# Shaping a minibinder against a Vibrio enzyme

The starting design is a 69-residue minibinder that rests its strands and its first helix against citrate lyase holo-[acyl-carrier protein] synthase from Vibrio.

Target sequence: MHSGPKVSLQQLLDCKEQRAFRQREWISIHSLPLISLSINMVGNIKRNELSSRAFHAGYKAIIDDCLSVDLPIVAVEKTVSATGYEALLAVNSSSYSDLKYAMVNIEDTHPLGRLLDIDVIDLNGKPISRDTLNLPRRRCFVCQQEAKICARNRSHSLHELLNKMTEIIHESYPNV

Starting binder sequence: MLEYILRERWIEQYLDGKLLFFAHIPERVPITPRRIYDAIRDPLDEILYYYGASDEELARVYRELRRRQ

The predicted pose of the binder on its target:
């Protein structure tokens, strides 16, 4: 469940840079806000069974939410690489804040939502922050404190983080 | 190498020559060394934590961060 290609920190930084570049390209092409999905997979193995299950659940949640409110999805790109699973969606939304509220609701309420990183990107290529909308910051999936506090203090070991991710996914997708 | 560029009110932070993140300083907030430091530190803390960076990697990166205080 945890096996896959190991990546370096440099490969992760390259991935983040390419993601930002792709977002800028899509803003230029579509002139629409974007939804960017990635997975908060812990450790140096980013493509494995855990991240695959989290990605498919998160992708489905995004699609279902857009369909439920008749929000047109104009373009979709899914990417699978050694650095993990990603999706980019261009959506015809007239309200960036409503879109961000909807994506935050998925992150906060979906059973796997804590494992999802769902960004809403404005027409300037910049992410809309929870702070800008006066929303609570993301919570740690191990202890329920703010994730930034746990990262600053290094509160949980890699082993603890990985075990908790496994528990969260197993509880949502027991033996099939 | 940890570096950043301030363009108007946006911080572009780089680690080892690669773009790490964009951060915005709101118009009503003064641009101060403390605000820049905090904006740089938060995403760095998260990426190193979730990656599981080695003690050597942590020492190198946070040494560079301390020099900017």
């Amino acid at each position: 469940m945890h096996s896959g290609p190991k990546v370096s920190l440099q490969q992760l930084l390259d991935c983040k840079e390419q993601r930002a570049f792709r977002q800028r390209e899509w803003i230029s092409i579509h002139s629409l806000p974007l939804i960017s999905l990635s997975i908060n997979m812990v450790g140096n193995i980013k493509r494995n069974e855990l991240s695959s299950r989290a990605f498919h659940a998160g992708y489905k949640a995004i699609i279902d939410d857009c369909l439920s409110v008749d929000l047109p999805i104009v373009a979709v790109e899914k990417t699978v690489s050694a650095t993990g699973y990603e999706a980019l969606l261009a959506v015809n939304s007239s309200s960036y804040s409503d879109l961000k509220y909807a994506m935050v609701n998925i992150e906060d309420t979906h059973p796997l939502g804590r494992l999802l990183d769902i960004d809403v990107i404005d027409l300037n290529g910049k992410p809309i922050s929870r702070d800008t909308l006066n929303l609570p910051r993301r919570r740690c999936f191990v202890c329920q404190q703010e994730a930034k506090i746990c990262a600053r203090n290094r509160s949980h070991s890699l082993h603890e983080l990985l075990n908790k991710m496994t528990e969260i996914i197993h509880e949502s997708y027991p033996n099939v | 190498m940890l570096e950043y560029i301030l363009r108007e009110r946006w911080i572009e932070q780089y680690l080892d020559g690669k773009l790490l993140f964009f951060a915005h300083i709101p118009e009503r907030v003064p641009i101060t060394p403390r605000r820049i430091y905090d904006a740089i530190r938060d995403p760095l803390d998260e990426i190193l934590y979730y990656y599981g960076a080695s003690d050597e990697e942590l020492a190198r990166v946070y040494r560079e961060l301390r020099r900017r205080q």

The binder's second and third strands reach the target helix bearing Leu13, Asp14, Lys16 and Glu17, and the target loop around Lys126. Its first helix brings acidic side chains to target Lys148 and Arg152, then sets its own Tyr49, Tyr50 and Tyr51 against the surface.

Every structure and outcome here comes from computation, not from an assay. Edits always name binder residues.

## The first helix and the target's basic residues

Binder Asp42 forms salt bridges with target Lys148 and Arg152. Binder Tyr49 lies against target Cys150, Ala151, Arg154 and Leu161 and hydrogen-bonds to the His156 backbone. Does Asp42Pro/Tyr49Phe give better predicted affinity than the starting design has?

No, predicted affinity is far poorer, and the starting design stays. The variant cannot be placed reliably, so its contacts are unknown. Proline may distort the helix, and phenylalanine lacks tyrosine's hydrogen-bonding hydroxyl. Either or both could be responsible.

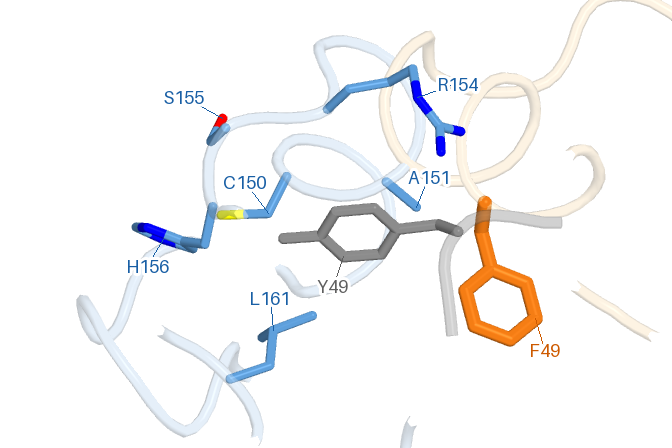
Tyr49Phe is laid onto the starting pose, with the old side chain gray, the new one orange, and target residues including Ala151, Arg154 and His156 blue. Dashes in these pictures mark polar contacts in a single prediction; the text goes by what most predictions agree on, which may be fewer bonds.

Next to Asp42 and its salt bridges, binder Pro43 makes no lasting contact. What does Asp42Glu/Pro43Glu do to the modelled strength of the complex?

It strengthens the modelled complex, and this variant becomes the best design so far. Glu42 pairs with target Arg137 while touching Lys148, and Glu43 pairs with Lys148. Strand contacts also rearrange, with binder Glu12 gaining a salt bridge to target Lys126 and binder Lys18 losing its bridge to target Glu17. Extra negative charge probably suits this basic patch, and removing proline may steady the helix, but neither edit can claim the gain alone.

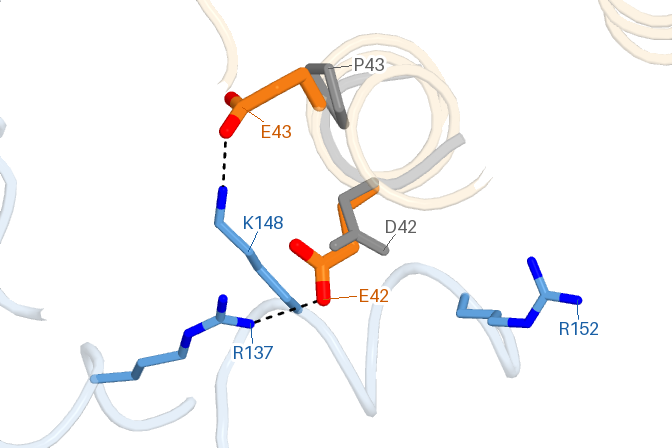
Asp42Glu/Pro43Glu is shown with target Arg137, Lys148 and Arg152.

Binder Ile47 rests against target Lys16. How is the Ile47Glu variant expected to bind compared with the best design so far?

It is expected to bind more weakly, so Ile47 stays. Glu47 forms a salt bridge with Lys16, and binder Glu46 gains one with target Lys148, but binder Asp45 loses its bridge to target Arg152. The new charge pairs may not repay the cost of stripping water from a carboxylate and giving up nonpolar contact with the lysine's carbon chain.

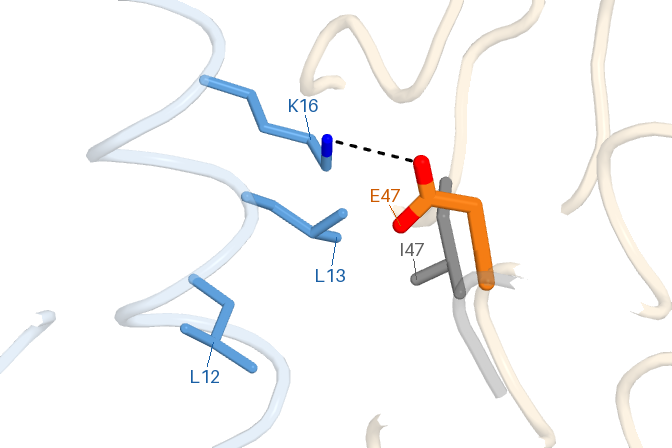
Ile47Glu is shown with target Leu12, Leu13 and Lys16.

## Along the target's N-terminal helix

Binder Leu15, on the second strand, only grazes target Gln10 and Leu13. Would the Leu15Arg variant outcompete the best design so far?

Yes, plausibly: it is predicted to bind far better and becomes the best design so far. Arg15 hydrogen-bonds to target Gln10, lies along Leu13 and Glu17, and forms salt bridges with Asp14 and Glu17. Neighbouring strand residues gain contacts too, although binder Glu12 loses its bridge to target Lys126. Arginine's length and positive charge probably let it engage acidic groups that leucine cannot use.

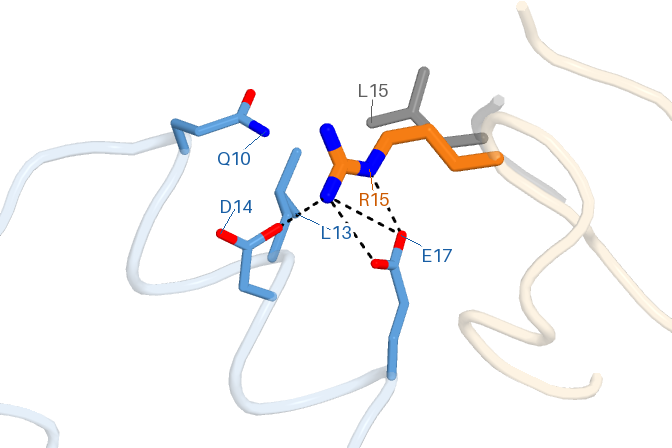
Leu15Arg is shown with target Gln10, Leu13, Asp14 and Glu17.

Binder Glu57, on the second helix, brushes target Leu9. Does predicted binding get worse or better with Glu57Gln?

Most likely neither, and the edit is not kept. Gln57 brushes Leu9 just as lightly, suggesting that charge matters little at this fringe.

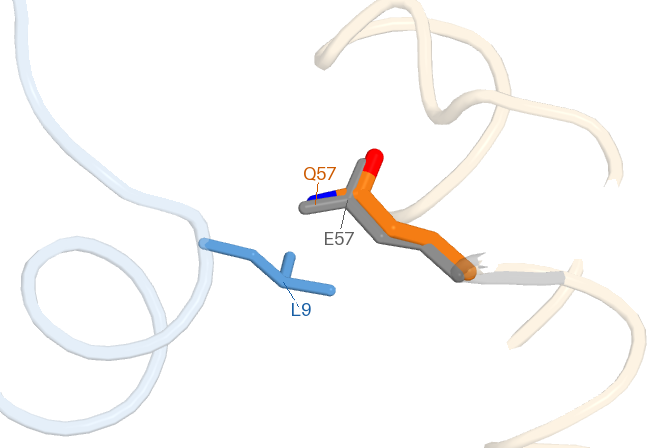
Glu57Gln is shown with target Leu9.

## The strands and the Lys126 loop

Binder Trp10 leans on target Lys126, Pro127 and Ser129, while binder His24, on the third strand, meets target Thr132. Does Trp10Tyr/His24Tyr improve predicted affinity over the best design so far?

No, predicted affinity is about equal, and neither edit is kept. Tyr10 still touches Lys126 and hydrogen-bonds to the Pro127 backbone, while Tyr24 spreads across target Ser129, Asp131 and Thr132. The new contacts may simply be worth about as much as the old.

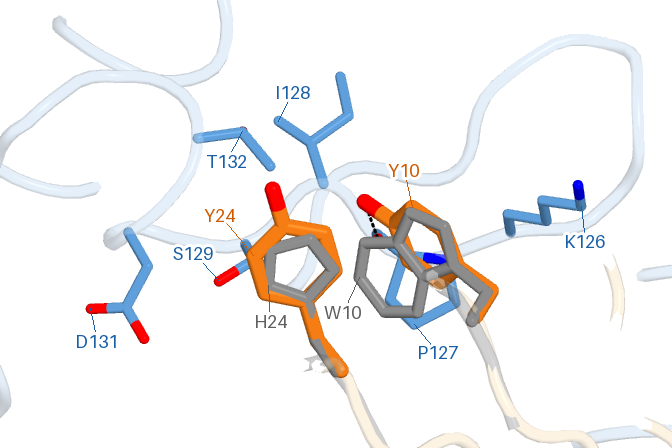
Trp10Tyr/His24Tyr is shown with target Lys126, Pro127, Ser129, Asp131 and Thr132.

What does Trp10Tyr alone, replacing the indole that covers this target loop, do to the modelled strength of the complex?

Nothing notable, so Trp10 stays. Tyr10 touches target Lys126 and hydrogen-bonds to the backbone of Pro127 and Ser129. Polar contacts plausibly make up for the smaller ring.

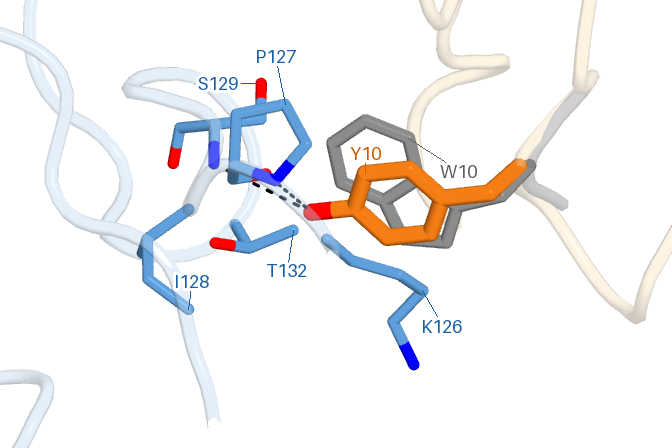
Trp10Tyr is shown with target Lys126, Pro127 and Ser129.

## Across the face of the first helix

Binder Glu42 forms a salt bridge with target Arg137. How is the Glu42Gln variant expected to bind?

It is expected to bind much as the best design so far does, and Glu42 stays. Gln42 gives up the bridge and settles against target Lys148, so a charge at this position appears dispensable.

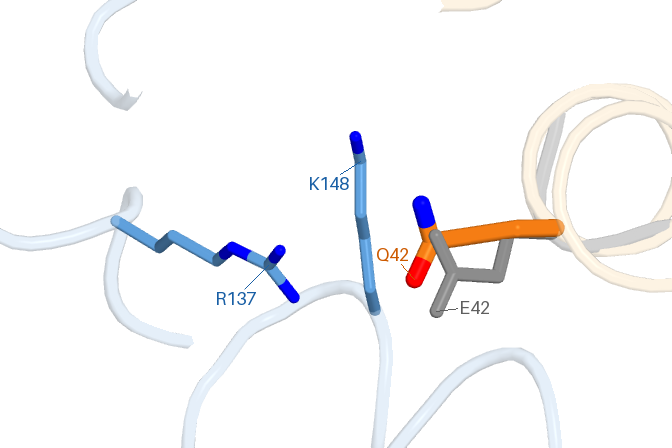
Glu42Gln is shown with target Arg137 and Lys148.

Binder Tyr14, on the second strand, just reaches target Arg24. Binder Tyr51 nestles among target Val7, Ser8, Leu9, Leu12 and Asn44, hydrogen-bonding to the backbone of Val7 and Leu9. Would Tyr14Ala/Tyr51Leu outcompete the best design so far?

No, it is predicted to lose by a wide margin and is dropped. Ala14 has no lasting contact, and Leu51 keeps only Leu9 and Asn44, without the hydrogen bonds. The binder shifts, and its Trp10 leaves the target's Lys126 loop. Losing Tyr51's ring and hydroxyl seems the likelier cause, though the paired edits leave this unproven.

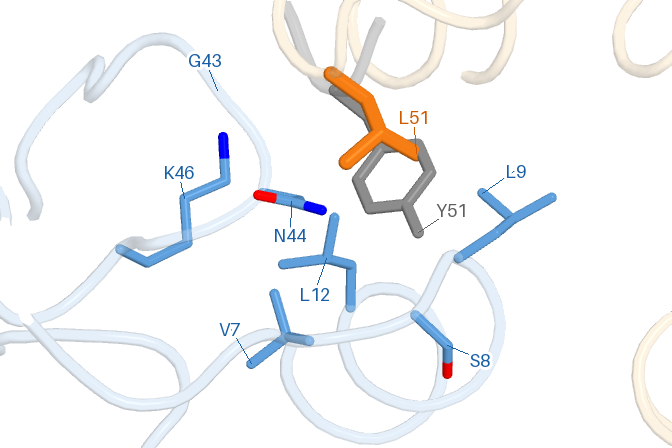
Tyr51Leu is shown with target Val7, Ser8, Leu9, Leu12 and Asn44.

Binder Glu43 pairs with target Lys148, and binder Leu48 sits against target Leu9. Does predicted binding get worse or better with Glu43Tyr/Leu48Phe?

Far worse, most likely, and both edits are discarded. Tyr43 finds no stable partner, while Phe48 still meets Leu9. The binder shifts and loses strand contacts, including the bridge from its Glu12 to target Arg24. The missing charge, crowding by the larger ring at position 48, or both could explain this.

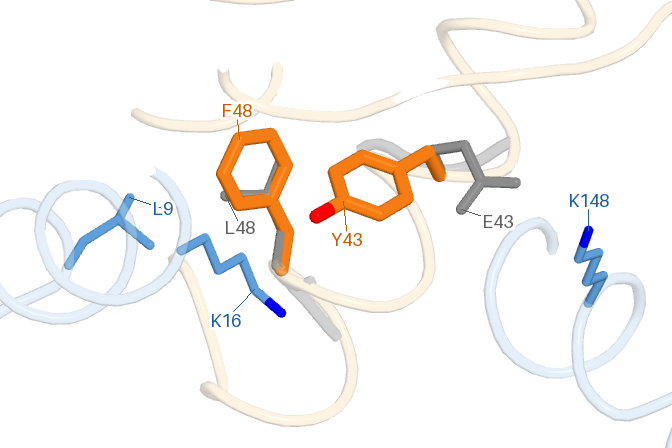
Glu43Tyr/Leu48Phe is shown with target Leu9, Lys16 and Lys148.

## The third strand and sites on both helices

Binder Asp16 sits in a loop without a steady target partner, and binder His24 touches target Thr132. Does Asp16Asn/His24Tyr give better predicted affinity than the best design so far?

No, predicted affinity is about equal, and the edits are left behind. Asn16 remains unengaged, while Tyr24 touches target Asp131 as well as Thr132. That added contact apparently contributes little.

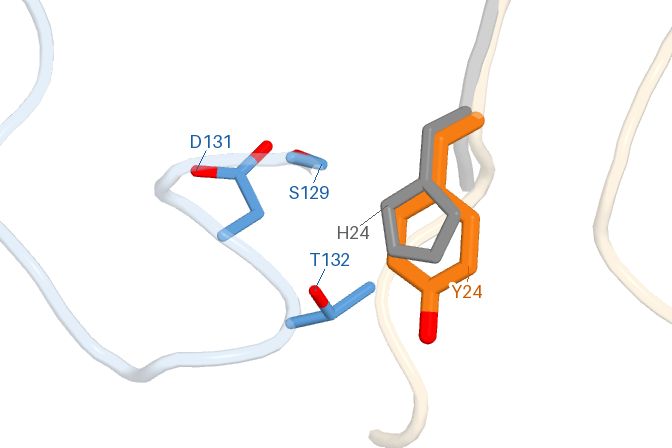
His24Tyr is shown with target Ser129, Asp131 and Thr132.

Binder Phe22, on the third strand, covers target Gly125, Lys126 and Pro127. What does Phe22Ile do to the modelled strength of the complex?

It makes no notable difference, so Phe22 stays. Ile22 loses Gly125 but holds Lys126 and Pro127, and binder Glu12 regains its bridge to Lys126. A smaller nonpolar side chain seems sufficient here.

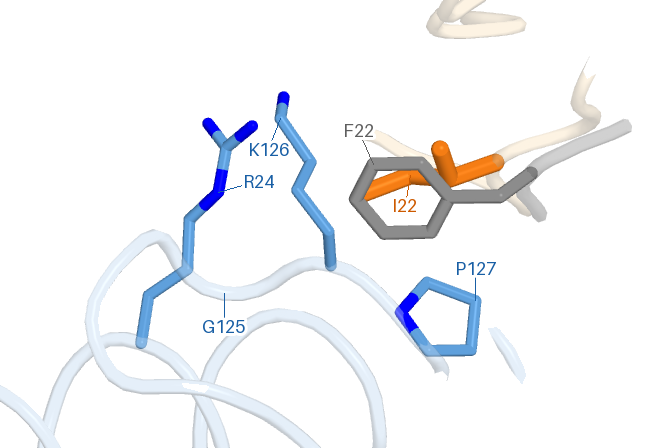
Phe22Ile is shown with target Gly125, Lys126 and Pro127.

Binder Arg41 lies near the like-charged target Arg152 in the starting design, but has no persistent contact in the best design so far. How is the Arg41Ala variant expected to bind by comparison?

Expected binding is about the same, and the edit is not adopted. Ala41 has no persistent contact either, so there is probably little repulsion left to relieve.

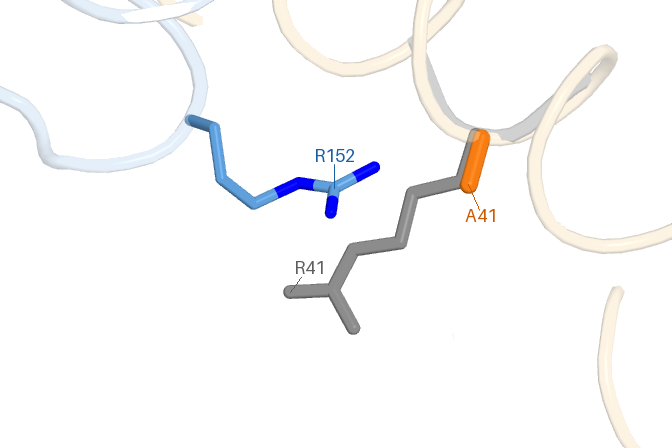
Arg41Ala is shown with target Arg152.

Binder Leu58, on the second helix, leans against target Arg154, while binder Phe22 covers the target's Lys126 loop. Would Phe22Ile/Leu58Ala outcompete the best design so far?

Plausibly not: they are predicted to be evenly matched, and neither edit is kept. Ile22 touches only target Pro127, and Ala58 scarcely reaches Arg154. New backbone hydrogen bonds, from binder Tyr50 to target Lys46 and binder Ala53 to target Arg154, may offset the lost packing.

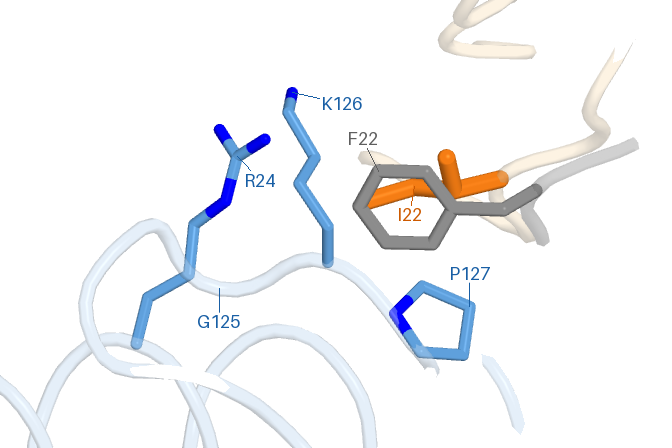
Phe22Ile, from the paired variant, is shown with target Gly125, Lys126 and Pro127.

Phe22Met puts a flexible chain where the ring meets target Gly125, Lys126 and Pro127. Does predicted binding get worse or better?

Most likely neither, and Phe22 remains. Met22 keeps Lys126 and Pro127, again suggesting that this loop does not require an aromatic partner at position 22.

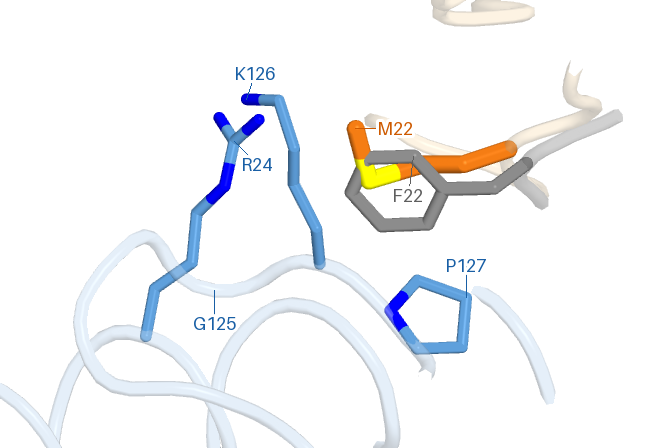
Phe22Met is shown with target Gly125, Lys126 and Pro127.

Binder Val61, on the second helix, skims target Leu9, and binder Phe22 still lies over the target's Lys126 loop. Does Phe22Tyr/Val61Ile give better predicted affinity than the best design so far?

No, predicted affinity is about equal, and the edits are not kept. Tyr22 retains the loop contacts and adds hydrogen bonds to target Arg24 and the Gly125 backbone, while Ile61 only skims Leu9. The new bonds may merely replace bonds to water.

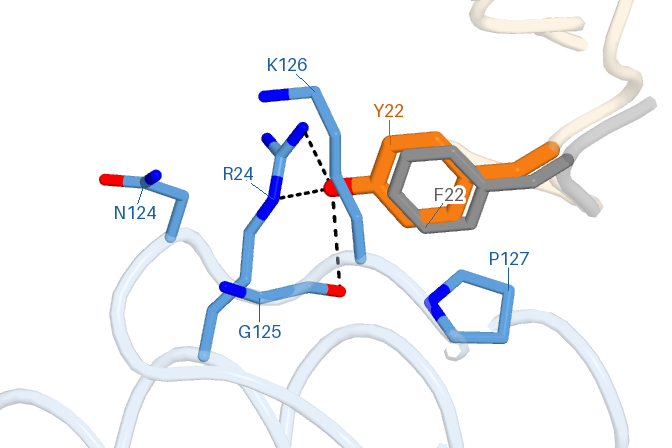
Phe22Tyr is shown with target Arg24, Gly125, Lys126 and Pro127.

## The whole interface

The best design overall carries Leu15Arg/Asp42Glu/Pro43Glu and is predicted to bind far better than the start.

Final binder sequence: MLEYILRERWIEQYRDGKLLFFAHIPERVPITPRRIYDAIREELDEILYYYGASDEELARVYRELRRRQ

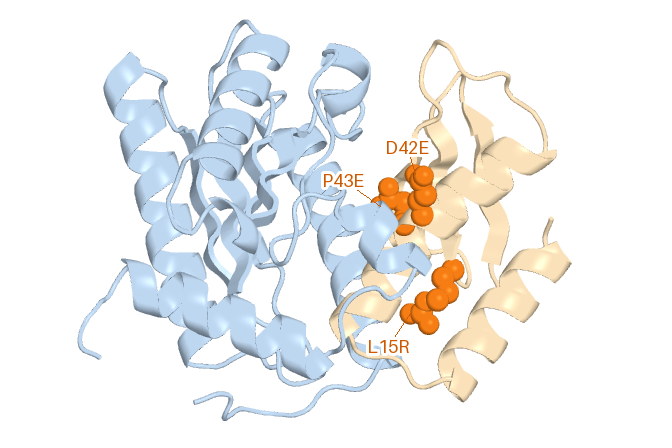
The final complex shows the target in pale blue and the binder in pale orange, with the Leu15Arg/Asp42Glu/Pro43Glu side chains as orange spheres.

The predictions favor a binder that complements the target's charged patches. The clearest case is arginine at binder position 15, facing target Asp14 and Glu17. Glutamates at binder positions 42 and 43, facing target Arg137 and Lys148, are favored as a pair, although glutamine serves about as well at 42.

They also favor keeping the binder's nonpolar Ile47 against target Lys16, its Leu48 against target Leu9, and its Tyr49 and Tyr51, which combine close packing with hydrogen bonds to the target backbone. The evidence for Leu48 and the tyrosines comes only from paired edits. The target's Lys126 loop is more tolerant, accepting tryptophan or tyrosine at binder position 10 and several nonpolar or aromatic side chains at 22.

The predictions argue against glutamate at binder position 47, even with its salt bridge. They also argue against the combinations that put proline at 42 while removing Tyr49's hydroxyl, replace Tyr14 and Tyr51 with smaller residues, or remove Glu43's charge while enlarging Leu48.